User: Which surface of Csm2, a bacterial CRISPR system protein, does this 64-residue minibinder cover?

Target: MQIKKFWKDKDKKQIEPDLFSEKAEELAKKIDDEGKGDKKTNKPSQIRKFFDEVLRFDSMLKANPSDFDNMLPYIKMLNAKAAYAEGRGLISRGFREFISSSLNLVRDKDDFNAFAGLFEAFIGYYKFYRRSEGGGR

Starting binder: MKFDLSEEELEFVMEVLKAYLPGVFGGDEERAREFVEENALMFDSKEEFLDFARFLREIVERNQ

The two are predicted to dock like this:
């Protein structure tokens, strides 16, 4: 799923109103649907590895905001890790596109924090949809 | 280190990471080892991590 923007008004630090709600839910439904054909694809544990890495970077940027330019190449290695995981069937194309399109929008620490917020909201909805369709039904 | 890499395996991963992100290590071996450790966090096994390193090497070689 391609993410187009994080901000309604970035200068006023106004997040897009439905980014953490309808957009995050739409992403969760799509990623859950893409995993229906193969239970190893988009496993919660695999998605969690990406989220934990995003949280690690977000924490580092909060601690040292002036490091953003130095950290950006390391942050963008998530693209390579996502491409690897997609090539091994561990994540769907839609999830890899979520990572890549989101990282293309990141130009400073505030953008990255918005991305981390979107990912967190997505995780909440994804756990709901994945559990509802789990094999233990 | 999350995984017990041989000296040869560690050297391979460090070389691949250096080629993928030029200038990352700055000649500091301890920083280079720390960077390898950070990248290993997203993988479940040494075999998966080395497979990722080979994946990165293919990308580097195709862009040369």
């Amino acid at each position: 799923m391609q993410i187009k923007k994080f901000w309604k008004d970035k200068d006023k630090k106004q997040i897009e109103p439905d980014l953490f709600s309808e957009k995050a839910e739409e992403l969760a439904k799509k990623i859950d649907d893409e995993g229906k054909g193969d239970k190893k694809t988009n496993k919660p544990s695999q998605i969690r590895k990406f989220f934990d890495e995003v949280l690690r970077f977000d924490s580092m940027l909060k601690a040292n905001p002036s490091d953003f330019d130095n950290m950006l190449p390391y942050i963008k290695m998530l693209n390579a890790k996502a491409a690897y995981a997609e090539g091994r069937g561990l994540i769907s194309r839609g999830f890899r596109e979520f990572i890549s399109s989101s990282l293309n929008l990141v130009r400073d620490k505030d953008d990255f924090n918005a991305f981390a917020g979107l990912f967190e909201a997505f995780i909440g909805y994804y756990k709901f949809y994945r559990r509802s369709e789990g094999g233990g039904r | 280190m999350k995984f017990d890499l041989s000296e040869e395996e560690l050297e391979f991963v460090m070389e691949v990471l250096k080629a993928y992100l030029p200038g990352v290590f700055g000649g500091d071996e301890e920083r280079a080892r720390e960077f390898v450790e950070e990248n290993a966090l997203m993988f479940d096994s040494k075999e998966e991590f080395l497979d990722f390193a080979r994946f990165l090497r293919e990308i580097v070689e195709r862009n040369q």

Expert: It covers a mostly helical face, where the target's P73, Y74, M77 and Y84 offer nonpolar surface, with charged K49, E53, R56, K81 and R88 nearby. The structures are computer models, and every effect on binding is a prediction from scoring them. Swaps are always in the binder, and the residues they touch are the target's. Each variant is built on the best design so far and replaces it only by scoring above it.

User: What do L21->I, F35->M and D51->M do? L21 touches the target's P73 and M77, F35 touches Y74 and M77, and D51 hydrogen-bonds to Y84 and pairs with R88.

Expert: The variant scores below the start. I21 keeps its partners, but M35 loses M77, and M51 offers only packing. Lost polar bonds may contribute, although the binder's E48 takes them over.

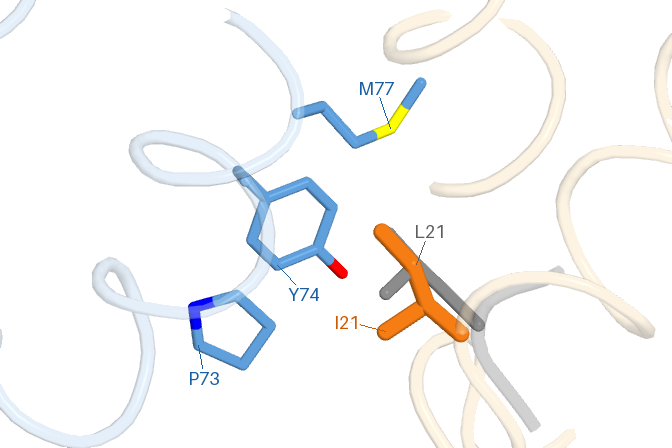
L21->I beside target P73, Y74 and M77, with the old side chain gray, the new one orange and the target's residues blue. Each close-up shows one of several predicted models, with close polar atoms joined by dashes; the description keeps to bonds found in a majority of the models.

User: And L41->Q, F52->L and L56->A? F52, in the third helix, rests on the target's K81 and Y84; L41 grazes R56, and L56 grazes M77 and A80.

Expert: This scores far below the start, with no reliable placement on the target. Shrinking two hydrophobic side chains may undermine both the interface and the binder's core.

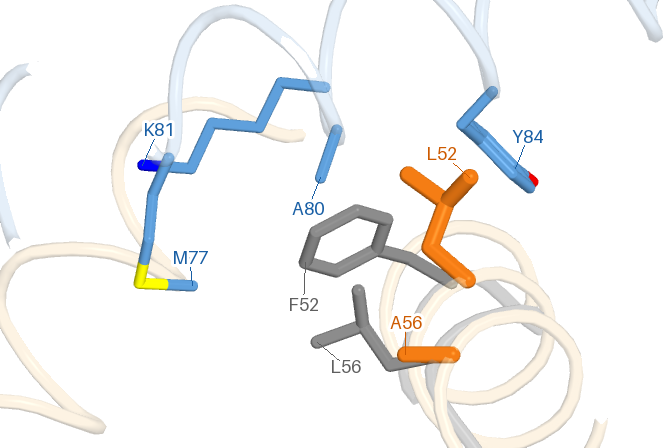
F52->L and L56->A laid onto the earlier pose, near target M77, A80, K81 and Y84.

User: What about F55->S with E58->D? F55 lies against the target's A83 and Y84, while E58 has no lasting contact.

Expert: The pair scores far below the start. S55 hardly reaches Y84, and D58 stays clear. Serine probably cannot cover the nonpolar patch that the ring fills.

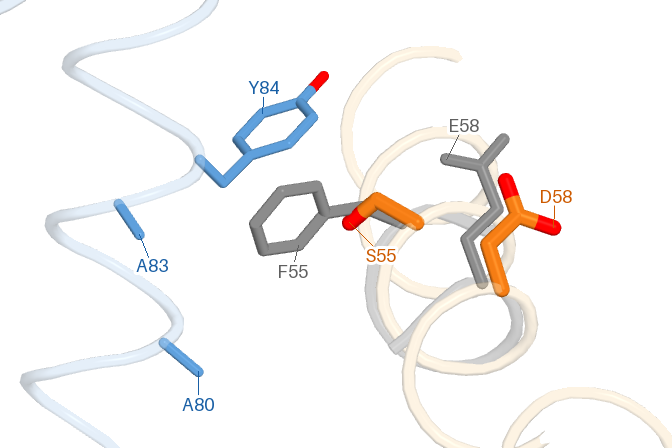
F55->S and E58->D, with target A80, A83 and Y84.

User: How do V24->L, E38->S and E48->P fare? V24 meets the target's Y74, E38 brushes R56, and E48 leans on Y84.

Expert: They score about level with the start, which stays. L24 adds P73, S38 hydrogen-bonds to R56, and P48's backbone bonds to Y84. These positions may be tolerant, or the effects may cancel.

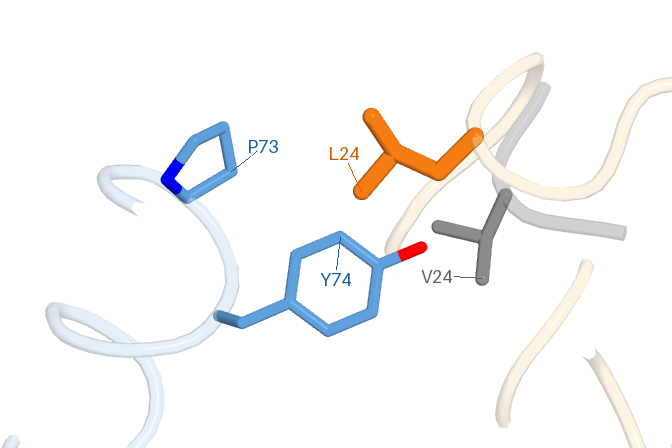
V24->L beside target P73 and Y74.

User: Suppose we take A19->S, V24->W and F55->D? A19 makes no regular contact, V24 touches the target's Y74, and F55 covers A83 and Y84.

Expert: That scores far below the start. W24 spreads across N70, M71 and Y74, while D55 pairs with R88 but loses A83. A salt bridge seems a poor trade for the ring.

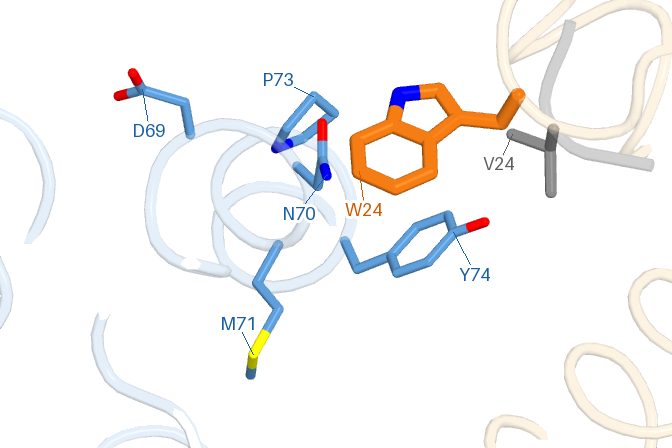
V24->W among target N70, M71, P73 and Y74.

User: What happens with L21->F and F52->M? The loop residue L21 contacts the target's P73 and M77, and F52 contacts K81 and Y84.

Expert: The variant scores far below the start, and its position on the target is uncertain. A ring may crowd the loop, or methionine may lack the flat face that suits Y84.

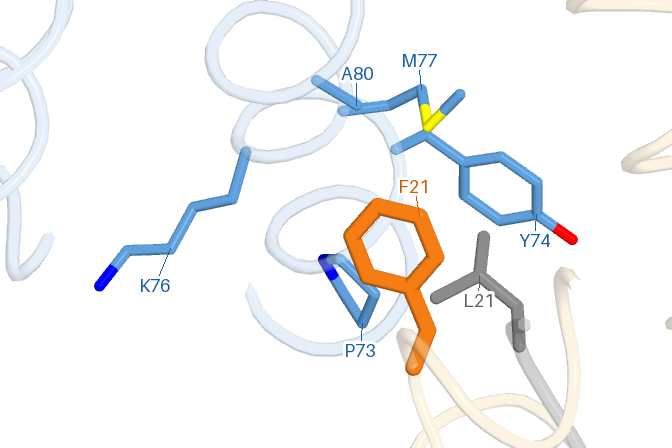
L21->F near target P73, Y74 and M77.

User: And E38->R, L41->F and M42->L? E38 and L41 skim the target's R56, while M42 nestles among K49, F50, E53, L78 and K81.

Expert: Together they score far below the start. F41 meets R56, but R38, while touching F57, brings a like charge close to R56. L42 retains only K49 and K81. Repulsion and a poorly filled pocket are both plausible causes.

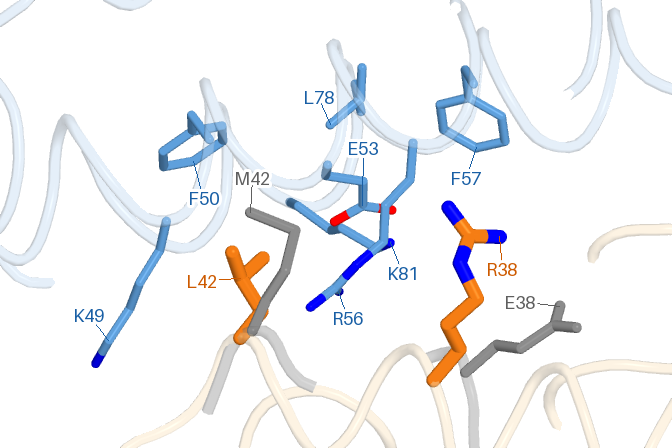
M42->L and E38->R, with target K49, F50, E53, R56 and K81.

User: What about Y20->F, F35->A and E38->Q? Y20 touches the target's M77, F35 covers Y74 and M77, and E38 brushes R56.

Expert: This scores above the start, so all three carry forward. F20 adds A80, A35 only grazes Y74, and Q38 has no regular partner. The binder's L17, V24 and F25 gain contacts with M77, P73 and Y74 respectively. Removing bulk at 35 may let them settle closer, though no swap is isolated.

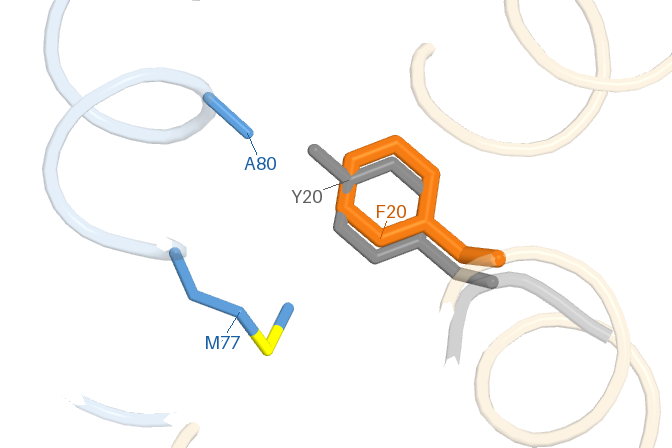
Y20->F beside target M77 and A80.

User: How do A32->V and A35->F compare? A32 sits clear of the target, and A35 just reaches Y74.

Expert: They score below the best design so far. V32 stays clear, and F35 again covers Y74 and M77. The ring adds contact but may disturb its neighbors: the binder's N39 loses M77, and its F52 loses A80.

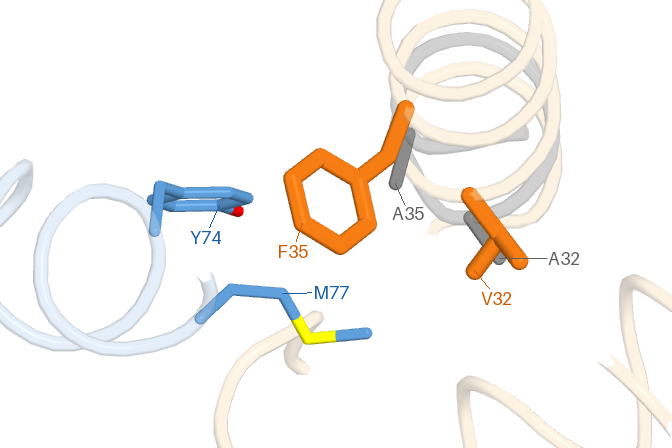
A35->F and A32->V, with target Y74 and M77.

User: And R31->K with A32->V? Both sit in the second helix without lasting target contacts.

Expert: The pair scores far above the best design so far and takes its place. Neither new residue holds a contact, but the binder's V24 backbone now hydrogen-bonds to the target's N70, N39 bonds to Y74, and L21 gains P73, while some packing by F20 and N39 disappears. The effect is probably indirect, perhaps through how the helix sits.

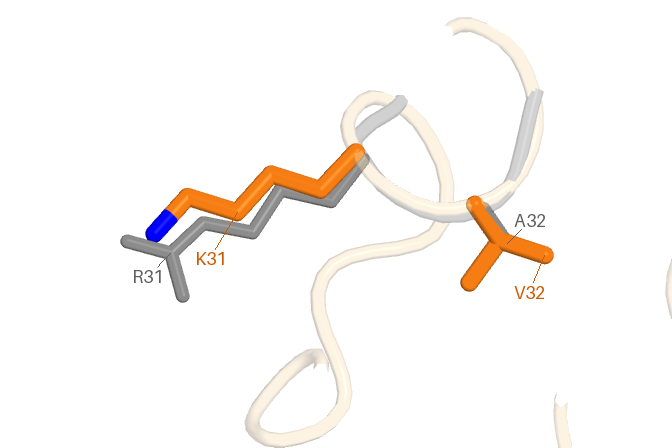
R31->K and A32->V, with the old binder laid onto the new pose and no target residue close enough to draw.

User: What do V24->W, M42->F and F55->D do? V24 meets the target's N70, P73 and Y74; M42 meets F50, E53 and K81; F55 meets A80, A83 and Y84.

Expert: They score far below the best design so far. W24 hydrogen-bonds to Y74 instead of N70, F42 adds K49, and D55 has only a salt bridge to R88. The binder's L17 and L21 lose M77, so lost nonpolar packing probably outweighs the gains.

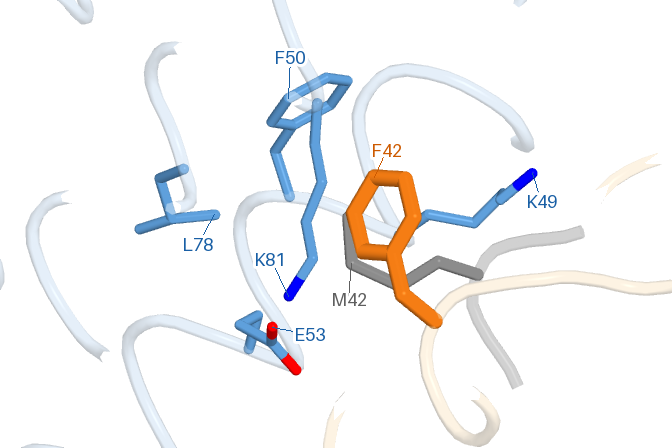
M42->F among target K49, F50, E53, L78 and K81.

User: What about G23->S and Q38->I? G23 skims the target's N70, and Q38 now rests on R56.

Expert: This variant scores below the best design so far. I38 keeps R56, and S23 brushes P73. The binder's V24 loses its bond to N70, perhaps because the loop needs glycine's flexibility.

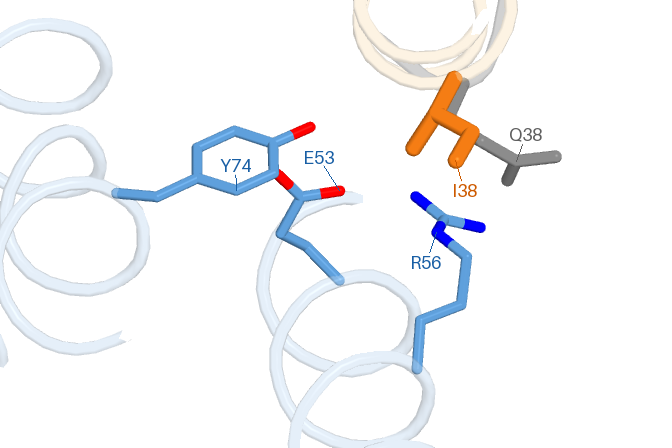
Q38->I near target E53, R56 and Y74.

User: And A35->G with N39->S? A35 grazes the target's Y74, while N39 hydrogen-bonds to Y74 and K81.

Expert: The result scores far below the best design so far. G35 still grazes Y74, but S39 bonds only to K81. Serine may be too short to bridge both, and glycine may loosen the helix.

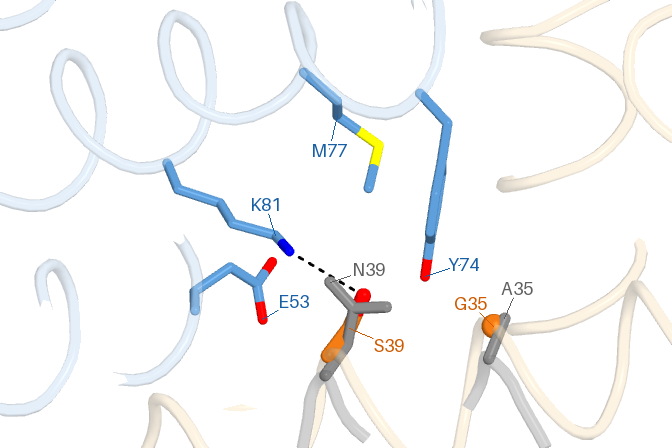
N39->S and A35->G, with target Y74, M77 and K81.

User: How do L21->M, Q38->N and L56->A fare? L21 covers the target's P73, Y74 and M77, Q38 touches R56, and L56 skims M77 and A80.

Expert: They score far below the best design so far. N38 keeps R56, but M21 loses M77 and A56 loses A80. The binder's hydrogen bonds to N70 and Y74 also vanish, suggesting that altered packing shifts the fit.

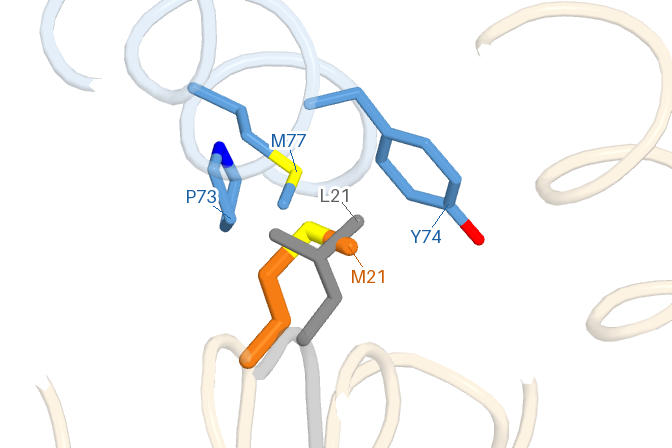
L21->M beside target P73, Y74 and M77.

User: Suppose we take L21->Y, F25->V and D51->M? L21 covers the target's P73, Y74 and M77, F25 brushes Y74, and D51 bonds to Y84 and R88.

Expert: That scores far below the best design so far, with no dependable bound arrangement to inspect. Reshaping the loop while removing a salt bridge may weaken both ends of the interface.

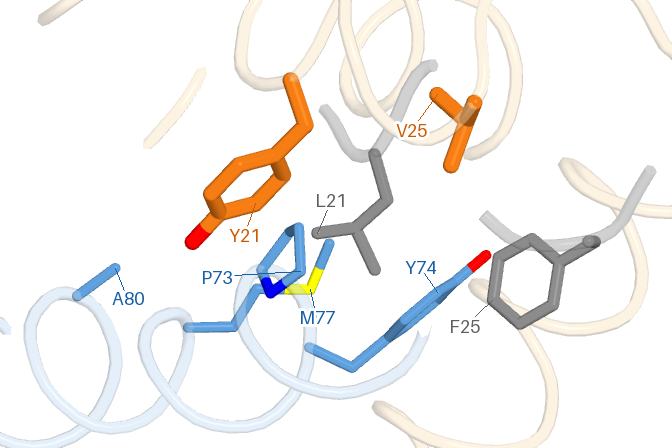
L21->Y and F25->V near target P73, Y74, M77 and A80.

User: What about F20->Q and A35->I? F20 lies on the target's M77, and A35 just reaches Y74.

Expert: These score far below the best design so far. I35 presses on Y74, Q20 loses steady contact, and the binder's bond to N70 goes. An amide probably suits M77 less well than a ring does.

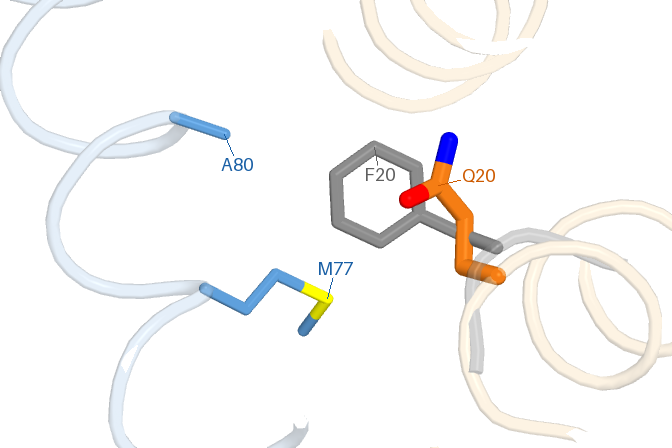
F20->Q near target M77 and A80.

User: And A35->V, D51->A and F55->K? A35 grazes the target's Y74, D51 bonds to Y84 and R88, and F55 spans A80, A83 and Y84.

Expert: The trio scores far below the best design so far. V35 meets Y74, but A51 hardly reaches Y84, and K55 keeps only Y84. Trading an acid and a ring for alanine and a positive charge probably fits badly near R88.

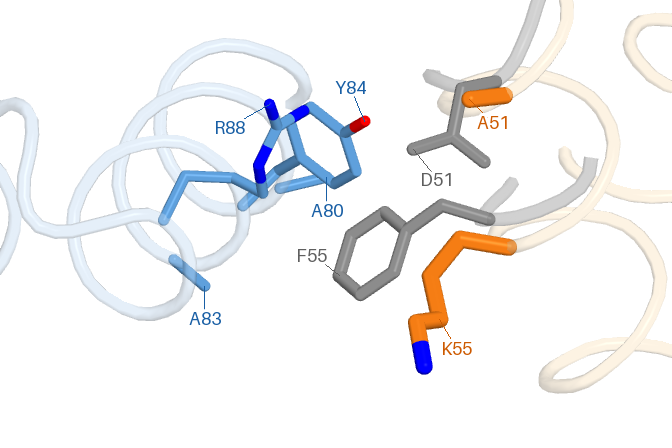
F55->K and D51->A, with target A80, A83, Y84 and R88.

User: What happens with A35->L and F43->M? A35 skims the target's Y74, and the loop residue F43 leans on Y84.

Expert: They score far below the best design so far. L35 covers Y74 and M77, while M43 leaves Y84 and merely brushes K49. The binder's hydrogen bonds to N70 and Y74 disappear, possibly because leucine wedges the surfaces apart.

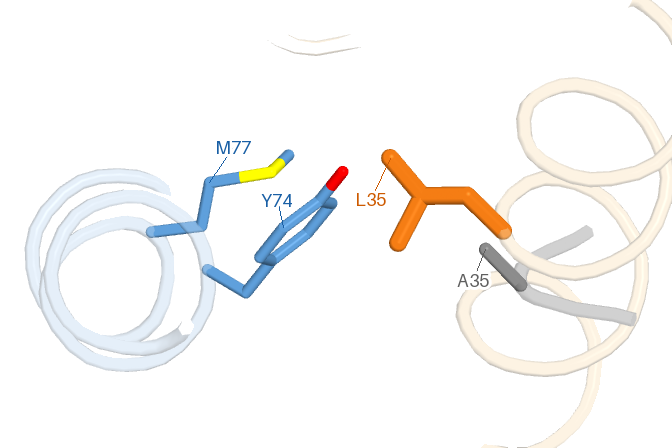
A35->L beside target Y74 and M77.

User: And L17->Y, L21->I and D44->G? L17 touches the target's M77, L21 covers P73, Y74 and M77, and D44 pairs with K49.

Expert: This scores far below the best design so far. Y17 keeps M77, but I21 loses Y74, and G44 cannot form the salt bridge. The binder's hydrogen bonds to N70 and Y74 go too, so several losses may add up.

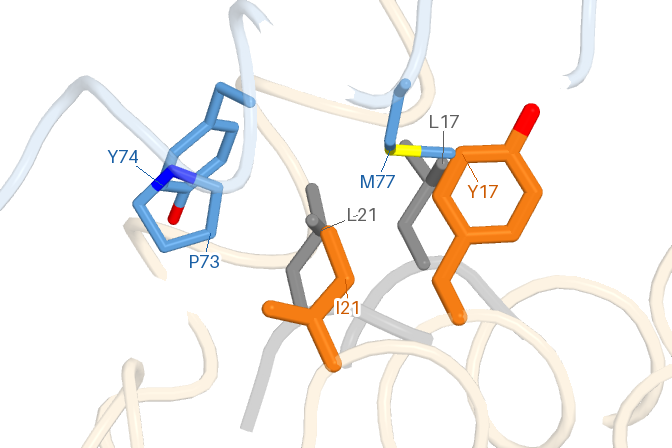
L21->I and L17->Y beside target P73, Y74 and M77.

User: Which design comes out best overall?

Expert: The one with Y20->F, R31->K, A32->V, F35->A and E38->Q. It scores far above the start, and its predicted interface is confident.

Final binder: MKFDLSEEELEFVMEVLKAFLPGVFGGDEEKVREAVEQNALMFDSKEEFLDFARFLREIVERNQ

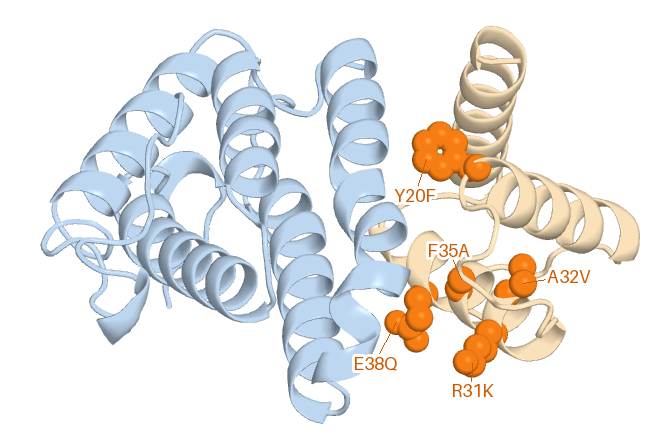
The final complex, with the target pale blue, the binder pale orange and side chains that differ from the start as orange spheres.

User: So what does this target want from a binder?

Expert: The predictions favor two nonpolar clusters, though swaps came in groups, so individual roles are inferred. The binder's L17, F20, L21 and V24 cover the target's P73, Y74 and M77, while its F43, F52 and F55 gather around Y84, with the latter two also reaching A80. Between them, flexible M42 fits against the target's F50, E53 and K81.

Polar bonds complete the fit: the binder's acidic D44 and D51 pair with the target's K49 and R88, N39's amide bridges Y74 and K81, and V24's backbone meets N70. The predictions also favor alanine at binder position 35, and K31 with V32 outside the interface.

They disfavor polar replacements for F20 or F55, losing the rings at 43 or 52, exchanging L21, removing D44 or D51, bulk or glycine at 35, and a positive charge facing the target's R56.